User: A phenylalanine sits among the charged and polar side chains of a helix near the target's N-terminus. The target is a Flavobacteriaceae protein, pyridoxamine 5'-phosphate oxidase Alr4036 family FMN-binding domain-containing protein, possibly just one domain of it, and the design is a 94-residue minibinder.

Target: MLNEILETAKQEIKFGYLKKKHPFRYPSLASLGNTYPNQRTVVLRDTTTDFELLFFTDKRSDKIEDFSKNPMASVLFYHPKKLLQIKVMGKIKIVTSGKVYEDYWSKIQRESKKDFITENPPGTEIANPDEVEYKNNEHHFCLLKLVPTEIEYLQLKRPNHIRAIFKEENNWEGKFLNP

Starting binder: MSEELLRRIRRIAERTLEENRGSPKEEMVRRFAAELVRQGLLNEQNARITLRFLEELAEDEDVTQEELIAMALDLLIAAVASQRAEEARERARR

Predicted complex (target, then binder):
């Protein structure tokens, strides 16, 4: 039963990039900030055969500074219709070069590439949205790879909710938890 | 998982697509999973879990056979890898 839960969790997460309109496409990614925990919505783009989670970002963003100081991260997925929450914790690898990096960049649609060619970093104050400037001769694309160390599964259902935890330190052997 | 095993699963995917051109998409993915079970690469329980997801993907009329077999490859490779990890854990406990 526990191994079945882990496999189901992994397959459901893959729906975030395989299935249109699946709510796991837009999880929350948390990082360790200087003053506050930081979090933002990200887009789940892909997973590797080792179940590493892949996200795209701008290398100048605040999350990159956070992860450069402390790579520990948490990603929270929620399916409101299934009442299913999955949390994936692990370490971020920041990837800015190499064949895999270039392959992902080359596949991004032209309009979406505009997100990574703004003159100023994300978070820079501007007077209004029409003031966004683009500089086509350089890009700041960054590939984030989350290497999981822990997965927590919470399914709200009757007669009993199911909460389970799976940790790399226990060779991914699962345990049930009190909901 | 070894590169040899990955190439083997990819060849099964290619053959499944070839043999099932024009067939219903859900039948194609059922046959892919069944072949992995027949070859001992995937047990029936993990195949059933994965097939629930694959049949849901097949319901999207905009997904072509070629797209679906690629999605199935992604999900079934993951299922095979998970099963091998589970089996290794069980051997270690004995």
């Amino acid at each position: 039963m526990l191994n079945e839960i882990l496999e189901t969790a992994k397959q459901e997460i893959k729906f975030g990039y395989l299935k249109k309109k699946h709510p796991f496409r837009y999880p929350s990614l948390a990082s360790l900030g200087n003053t506050y925990p930081n979090q933002r919505t990200v887009v789940l783009r892909d997973t590797t055969t080792d179940f590493e989670l892949l996200f795209f970002t701008d290398k100048r963003s605040d999350k990159i500074e956070d992860f450069s100081k402390n790579p520990m991260a948490s990603v929270l997925f929620y399916h409101p219709k299934k009442l299913l929450q999955i949390k994936v914790m692990g370490k971020i690898k920041i990837v800015t070069s190499g064949k895999v990096y270039e392959d992902y960049w080359s596949k991004i649609q032209r309009e979406s590439k505009k997100d990574f060619i703004t003159e100023n970093p994300p978070g820079t104050e501007i007077a209004n949205p029409d003031e966004v400037e683009y500089k086509n001769n350089e890009h700041h694309f960054c590939l984030l790879k989350l290497v999981p160390t822990e997965i927590e599964y919470l399914q709200l259902k009757r007669p009993n909710h199911i909460r389970a935890i799976f940790k790399e330190e226990n060779n991914w052997e699962g345990k049930f938890l009190n909901p | 998982m070894s590169e040899e095993l990955l190439r083997r699963i990819r060849r099964i995917a290619e053959r499944t697509l070839e043999e099932n051109r024009g067939s219903p998409k859900e039948e194609m993915v059922r046959r892919f999973a069944a072949e992995l079970v027949r070859q001992g690469l995937l047990n029936e329980q993990n195949a059933r879990i994965t097939l629930r997801f694959l049949e849901e993907l097949a319901e999207d009329e905009d997904v072509t056979q070629e797209e679906l077999i690629a999605m199935a490859l992604d999900l079934l490779i993951a299922a095979v890898a998970s099963q091998r990890a589970e089996e290794a854990r069980e051997r270690a406990r004995r």

How do they meet?

Expert: The binder's third and fourth helices lie against that target helix, from Asn3 past Phe15 to Lys19, and the end of the fourth reaches target Asn171, Trp172 and Glu173. All structures here are computer-generated, and the effects on binding are predicted from them rather than measured. Each step mutates the template, meaning the best design so far.

User: Binder Met71, in the fourth helix, rests against target Leu18. What does Met71→Tyr do?

Expert: It ranks lower, so Met71 stays. Tyrosine still touches Leu18, and binder Ile49 gains contact with target Thr8 and Gln11, so the contacts do not explain the drop.

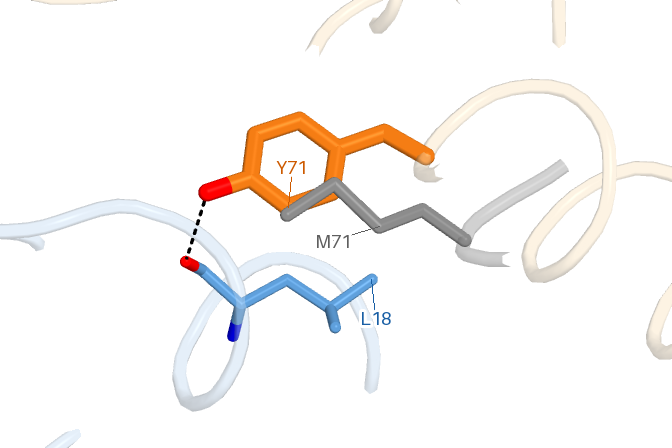
Met71→Tyr beside target Leu18, with the old side chain in gray, the new one in orange and the target's residues in blue. These views use one predicted model apiece and draw its polar contacts as dashes; the text follows the consensus of the predictions, so the two can differ.

User: Binder Ala79, on the same helix, only grazes target Glu7 and Gln11. What about Ala79→Tyr?

Expert: Predicted binding is far weaker, and the template keeps alanine. The mutant cannot be placed reliably on the target. Probably there is too little room here for an aromatic ring.

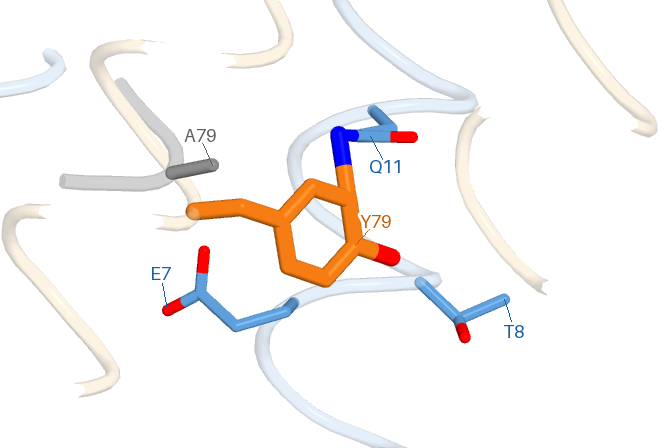
Ala79→Tyr with target Glu7, Thr8 and Gln11.

User: In the third helix, binder Phe53 lies against target Thr8, Gln11, Glu12 and Phe15. How does Phe53→Val fare?

Expert: It ranks far lower and is discarded. No trustworthy bound arrangement emerges. Valine is likely too short to cover the surface that the ring spans, and its branched shape is less suited to a helix.

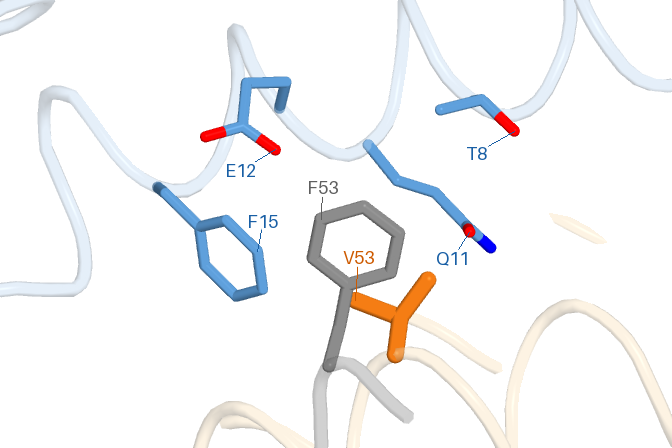
Phe53→Val with target Thr8, Gln11, Glu12 and Phe15.

User: Binder Asp74, in the fourth helix, forms a salt bridge with target Lys14 and a hydrogen bond to Tyr17, close to the target's similarly charged Asp46. What follows from Asp74→Glu?

Expert: Predicted binding is improved, and this becomes the template. Glutamate keeps the salt bridge, remains near Asp46 and now touches target Leu18, though the Tyr17 bond is absent in this model. Binder Ile49 and Leu75 pick up target Thr8 and Phe15, respectively, while binder Glu56 stops packing against target Lys19. The extra methylene may let the acid reach Lys14 while adding nonpolar contact.

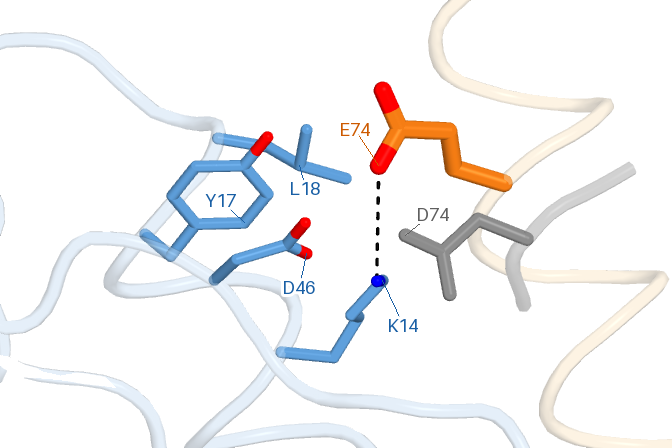
Asp74→Glu among target Lys14, Tyr17, Leu18 and Asp46.

User: Binder Leu57, in the third helix, touches target Phe15 and Lys19. Does Leu57→Ile matter?

Expert: Predicted binding is essentially unchanged, and Leu57 stays. Isoleucine holds on to Phe15 but leaves Lys19, while binder Thr50 gains a hydrogen bond to target Gln11. Either side chain seems adequate beside Phe15.

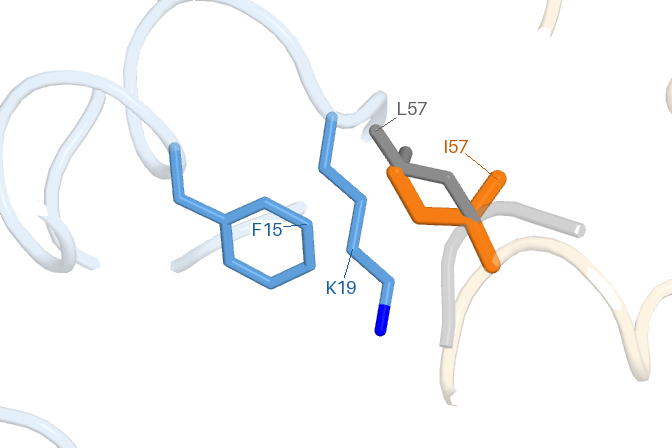
Leu57→Ile beside target Phe15 and Lys19.

User: Binder Glu86, late in the fourth helix, only brushes target Asn3 in this template. What happens with Glu86→Arg?

Expert: The design ranks higher, and Arg86 is carried forward. Arginine lies against Asn3 and hydrogen-bonds to it, and binder Thr50 bonds to target Gln11. Its longer reach plausibly helps, and a positive charge may suit this acidic end of the target helix.

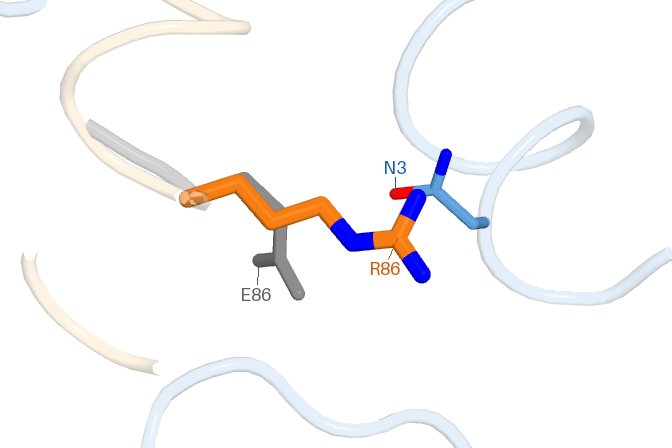
Glu86→Arg beside target Asn3.

User: Binder Glu74 now pairs with target Lys14, bonds to Tyr17 and touches Leu18, still near Asp46. What does Glu74→Ser give?

Expert: Much weaker predicted binding, so Glu74 remains. Serine makes only glancing contact with Tyr17. Binder Phe53 gains target Thr8, and binder Asn46 loses its packing against target Glu7. Giving up the salt bridge and the Leu18 contact apparently outweighs any relief from repulsion by Asp46.

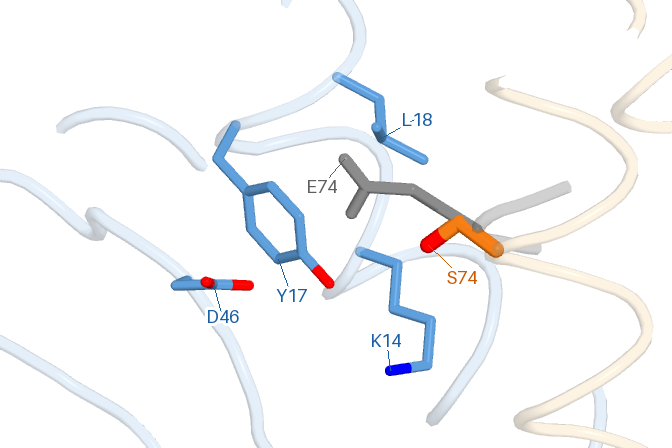
Glu74→Ser among target Lys14, Tyr17, Leu18 and Asp46.

User: Binder Arg48, in the third helix, has no consistent partner on the target. And Arg48→Ser?

Expert: It ranks about level with the template, which is kept. Serine has no regular partner either, which probably explains the indifference. Nearby, binder Thr50 adds packing against target Gln11.

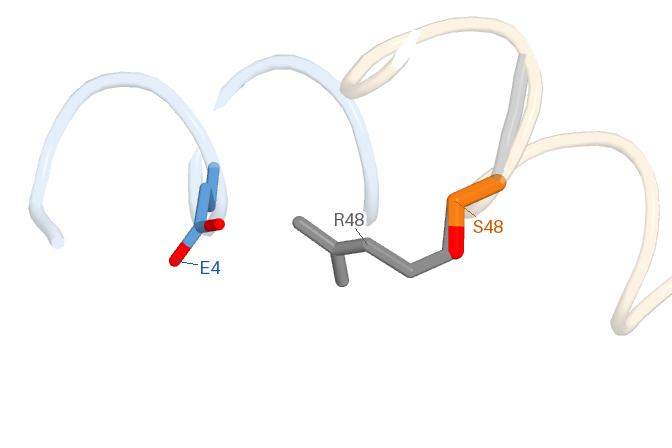
Arg48→Ser with target Glu4.

User: In the current template, binder Phe53 covers target Gln11, Glu12 and Phe15. How does Phe53→Val do in this background?

Expert: Predicted binding is again greatly reduced, and Phe53 is retained. The complex has no dependable model, suggesting that binder Glu74 and Arg86 cannot make up for the missing ring.

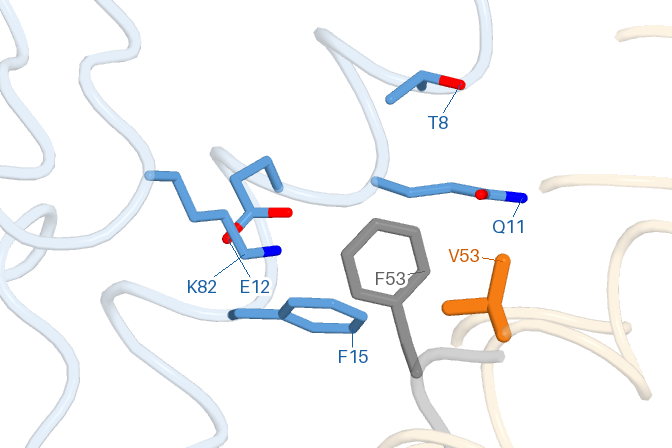
Phe53→Val with target Thr8, Gln11, Glu12, Phe15 and Lys82.

User: Binder Leu75, in the fourth helix, nestles against target Lys14, Phe15 and Leu18, with a backbone hydrogen bond to Gln11. What is the effect of Leu75→Thr?

Expert: This step ranks lower, leaving the template as it is. Threonine keeps those contacts except Leu18. Packing shifts elsewhere: binder Thr50, Leu54 and Glu74 gain target Gln11, Phe15 and Tyr17, respectively, while binder Asn46, Glu56 and Ala81 lose target Glu7, Phe15 and Thr49. A shorter, more polar side chain probably fills this space less well.

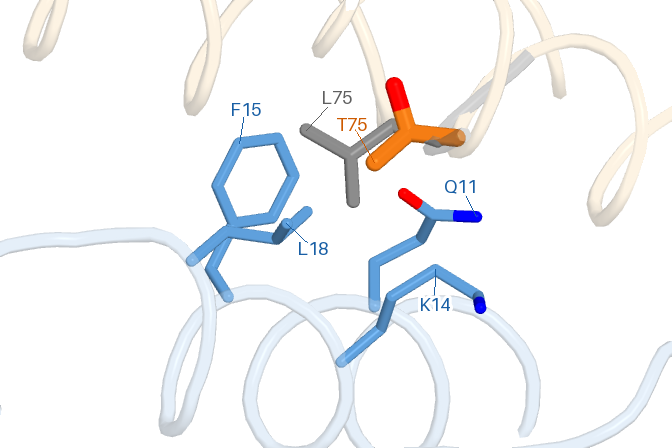
Leu75→Thr with target Gln11, Lys14, Phe15 and Leu18.

User: Binder Phe53 contacts target Gln11, Glu12 and Phe15, and binder Arg86 touches and bonds to target Asn3. What about Phe53→Trp together with Arg86→Tyr?

Expert: The pair ranks far lower, and neither is kept. Tryptophan touches the same residues as phenylalanine, while tyrosine meets Asn3 without the hydrogen bond. Binder Asn46 loses target Glu7, and binder Leu75 loses target Phe15. The larger indole may push its neighbors away, but the two mutations' effects cannot be separated.

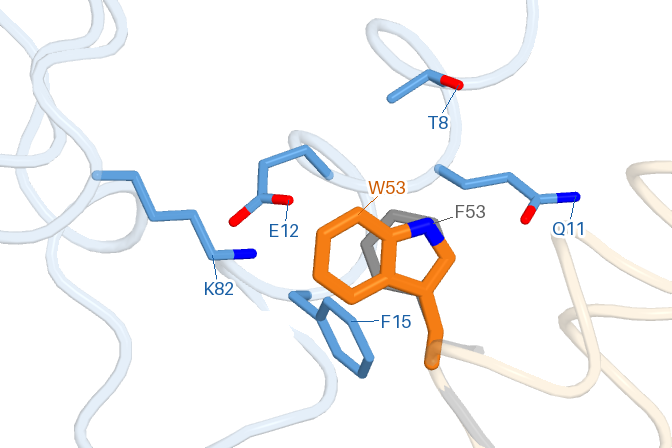
Phe53→Trp with target Thr8, Gln11, Glu12, Phe15 and Lys82.

User: Binder Gln45, in the third helix, hydrogen-bonds to target Asn3 and Glu4 and leans on the latter. Binder Leu75 still meets target Lys14, Phe15 and Leu18, its backbone bonded to Gln11. What do Gln45→Met and Leu75→Met do together?

Expert: Predicted binding is stronger, and both enter the template. Met45 lies against Asn3 and Glu4 without the hydrogen bonds. Met75 keeps everything leucine has and adds packing against Gln11, while binder Asn46 gains a hydrogen bond to target Glu7. Flexible methionines may mold well to this helix, though neither can be credited alone.

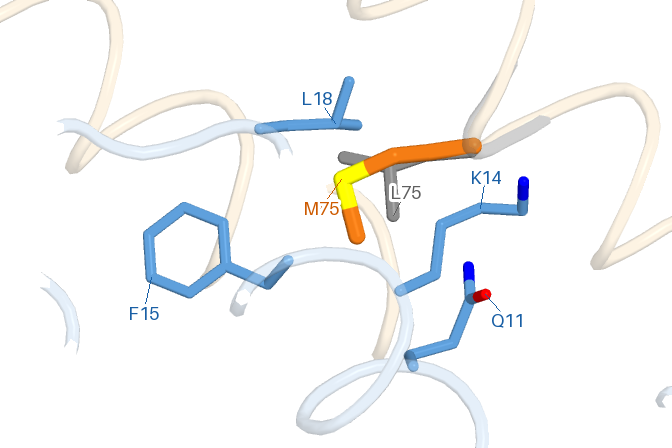
Leu75→Met with target Gln11, Lys14, Phe15 and Leu18.

User: Binder Ala79 sits just at the edge of target Glu7 and Gln11, and binder Arg93, near the C-terminus, forms a salt bridge with target Glu173. How do Ala79→Arg and Arg93→Asn fare?

Expert: Together they sharply reduce predicted binding, and both are dropped. The binder's placement becomes uncertain. Crowding at position 79 would agree with the tyrosine result, but removing the charge that pairs with Glu173 could also contribute.

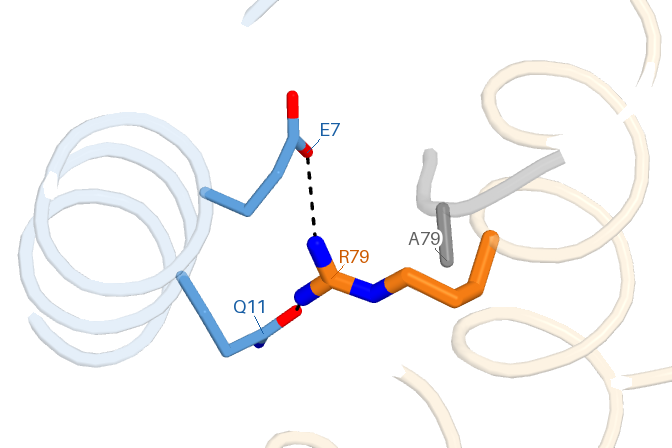
Ala79→Arg beside target Glu7 and Gln11.

User: In this template, binder Arg48 makes a salt bridge with target Glu4. What comes of Arg48→Phe?

Expert: It ranks far lower, so arginine stays. Phenylalanine finds no lasting contact. Binder Met45 loses target Asn3 and binder Asn46 loses target Glu7, although binder Phe53 and Glu74 gain packing with target Thr8 and Tyr17. Since serine is tolerated in an earlier template, the lost charge may not be the whole reason; the ring may also disturb how this end of the helix sits.

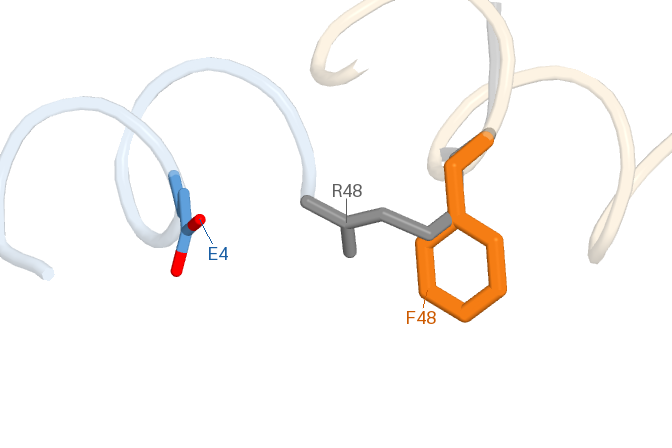
Arg48→Phe with target Glu4.

User: Binder Arg52 hardly reaches target Glu4 and Thr8, while its neighbor Phe53 lies over target Gln11, Glu12 and Phe15. What about Arg52→Lys with Phe53→Val?

Expert: Predicted binding is far weaker, and the template stands. No convincing complex is predicted. Valine alone does the same in earlier templates, so it is the likely cause, and the effect of lysine is unknown.

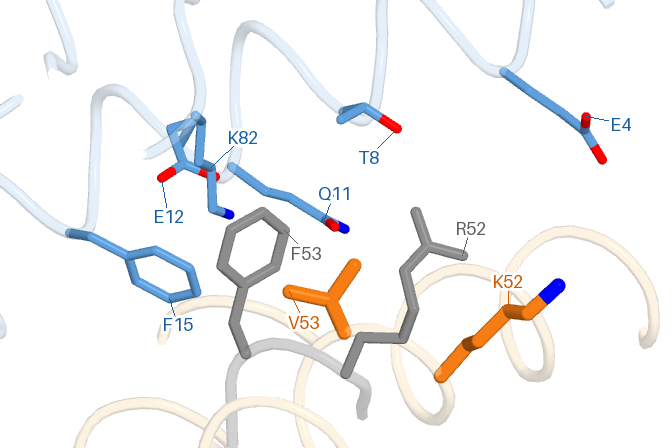
Arg52→Lys and Phe53→Val with target Glu4, Thr8, Gln11, Glu12, Phe15 and Lys82.

User: Binder Arg86 now simply rests against target Asn3. How does Arg86→Pro compare?

Expert: It ranks lower and is not adopted. Proline makes no stable contact with the target. Binder Asn46 loses its bond to target Glu7, and binder Glu74 and Arg89 lose target Leu18 and Trp172, respectively. Lacking a backbone amide hydrogen, proline probably distorts the fourth helix.

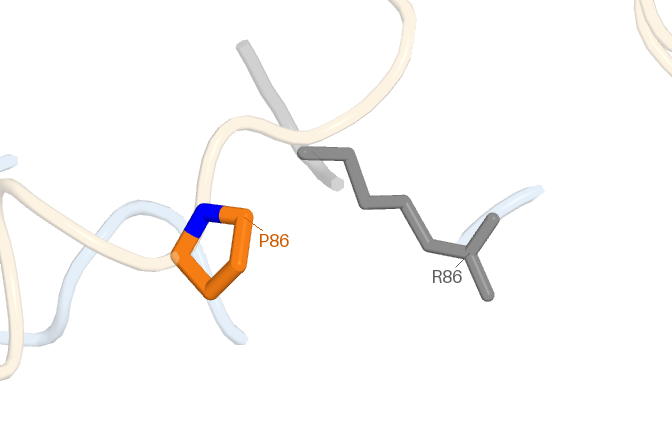
Arg86→Pro, with the old binder overlaid on the new pose and no target residue near enough to draw.

User: Binder Glu56, in the third helix, touches target Phe15 and forms a salt bridge with Lys19. What does Glu56→Trp do?

Expert: Predicted binding is greatly reduced, so Glu56 stays. Tryptophan fails to settle against the target, binder Asn46 loses its bond to target Glu7, and binder Met71 parts from target Leu18. Glutamate seems to suit this spot because its methylenes can meet the ring while its charge meets the lysine.

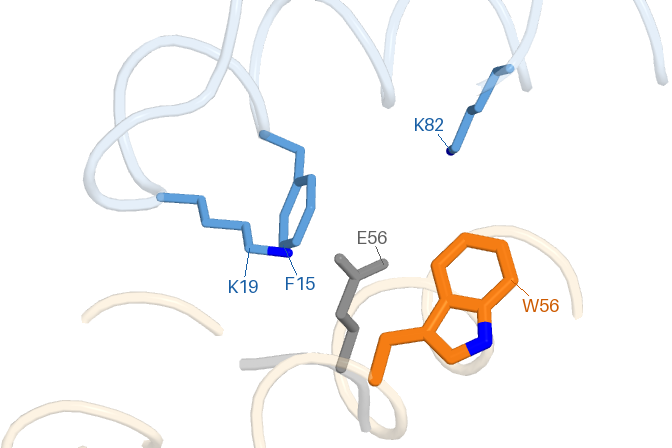
Glu56→Trp with target Phe15, Lys19 and Lys82.

User: Binder Met75 fits against target Gln11, Lys14, Phe15 and Leu18, with its backbone bond to Gln11. And Met75→Asn?

Expert: That ranks far lower, and methionine is kept. The model gives no reliable binding position. As with threonine, a short polar side chain appears poorly matched to this largely nonpolar patch.

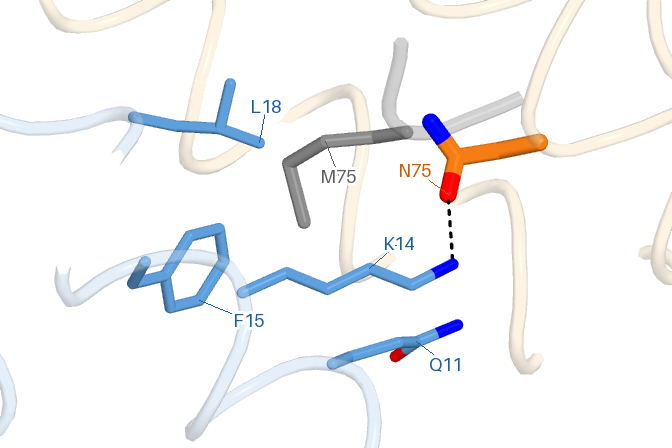
Met75→Asn with target Gln11, Lys14, Phe15 and Leu18.

User: Which design is best overall?

Expert: The template carrying Gln45→Met, Asp74→Glu, Leu75→Met and Glu86→Arg. It ranks far higher than the start, and its interface is predicted with confidence.

Final binder: MSEELLRRIRRIAERTLEENRGSPKEEMVRRFAAELVRQGLLNEMNARITLRFLEELAEDEDVTQEELIAMALEMLIAAVASQRAREARERARR

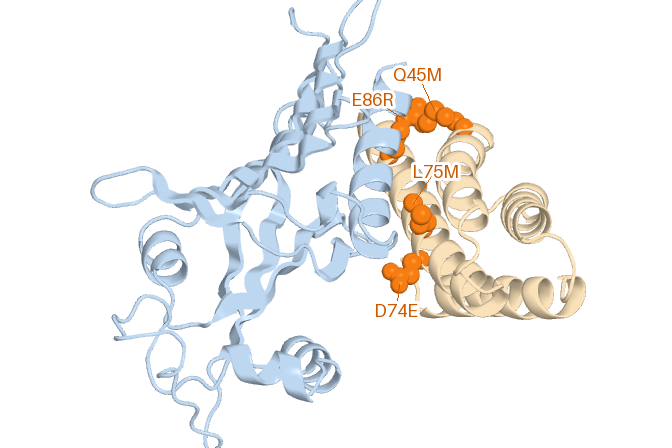
The whole final complex, with the target in pale blue, the binder in pale orange and the side chains that differ from the start as orange spheres.

User: What does this target want from a binder?

Expert: The predictions favor a nonpolar center around target Gln11, Phe15 and Leu18. On the binder, that means phenylalanine at 53, a long hydrophobic side chain such as methionine or leucine at 75, leucine or isoleucine at 57, and methionine over tyrosine at 71. Beside this center they favor glutamates at binder 74 and 56, paired with target Lys14 and Lys19.

Near target Asn3, arginine is the preferred residue of those tried at binder 86. The best model also has binder Met45 there, and pairs binder Arg48 and Arg93 with target Glu4 and Glu173, though the separate value of these contacts is less certain.

The predictions argue against valine at binder 53, short polar residues at 74 or 75, aromatic rings at 48 or 56, and proline at 86. Tryptophan at 53 is doubtful, being tested only in a pair. At 79, facing target Glu7 and Gln11, they favor keeping the small alanine.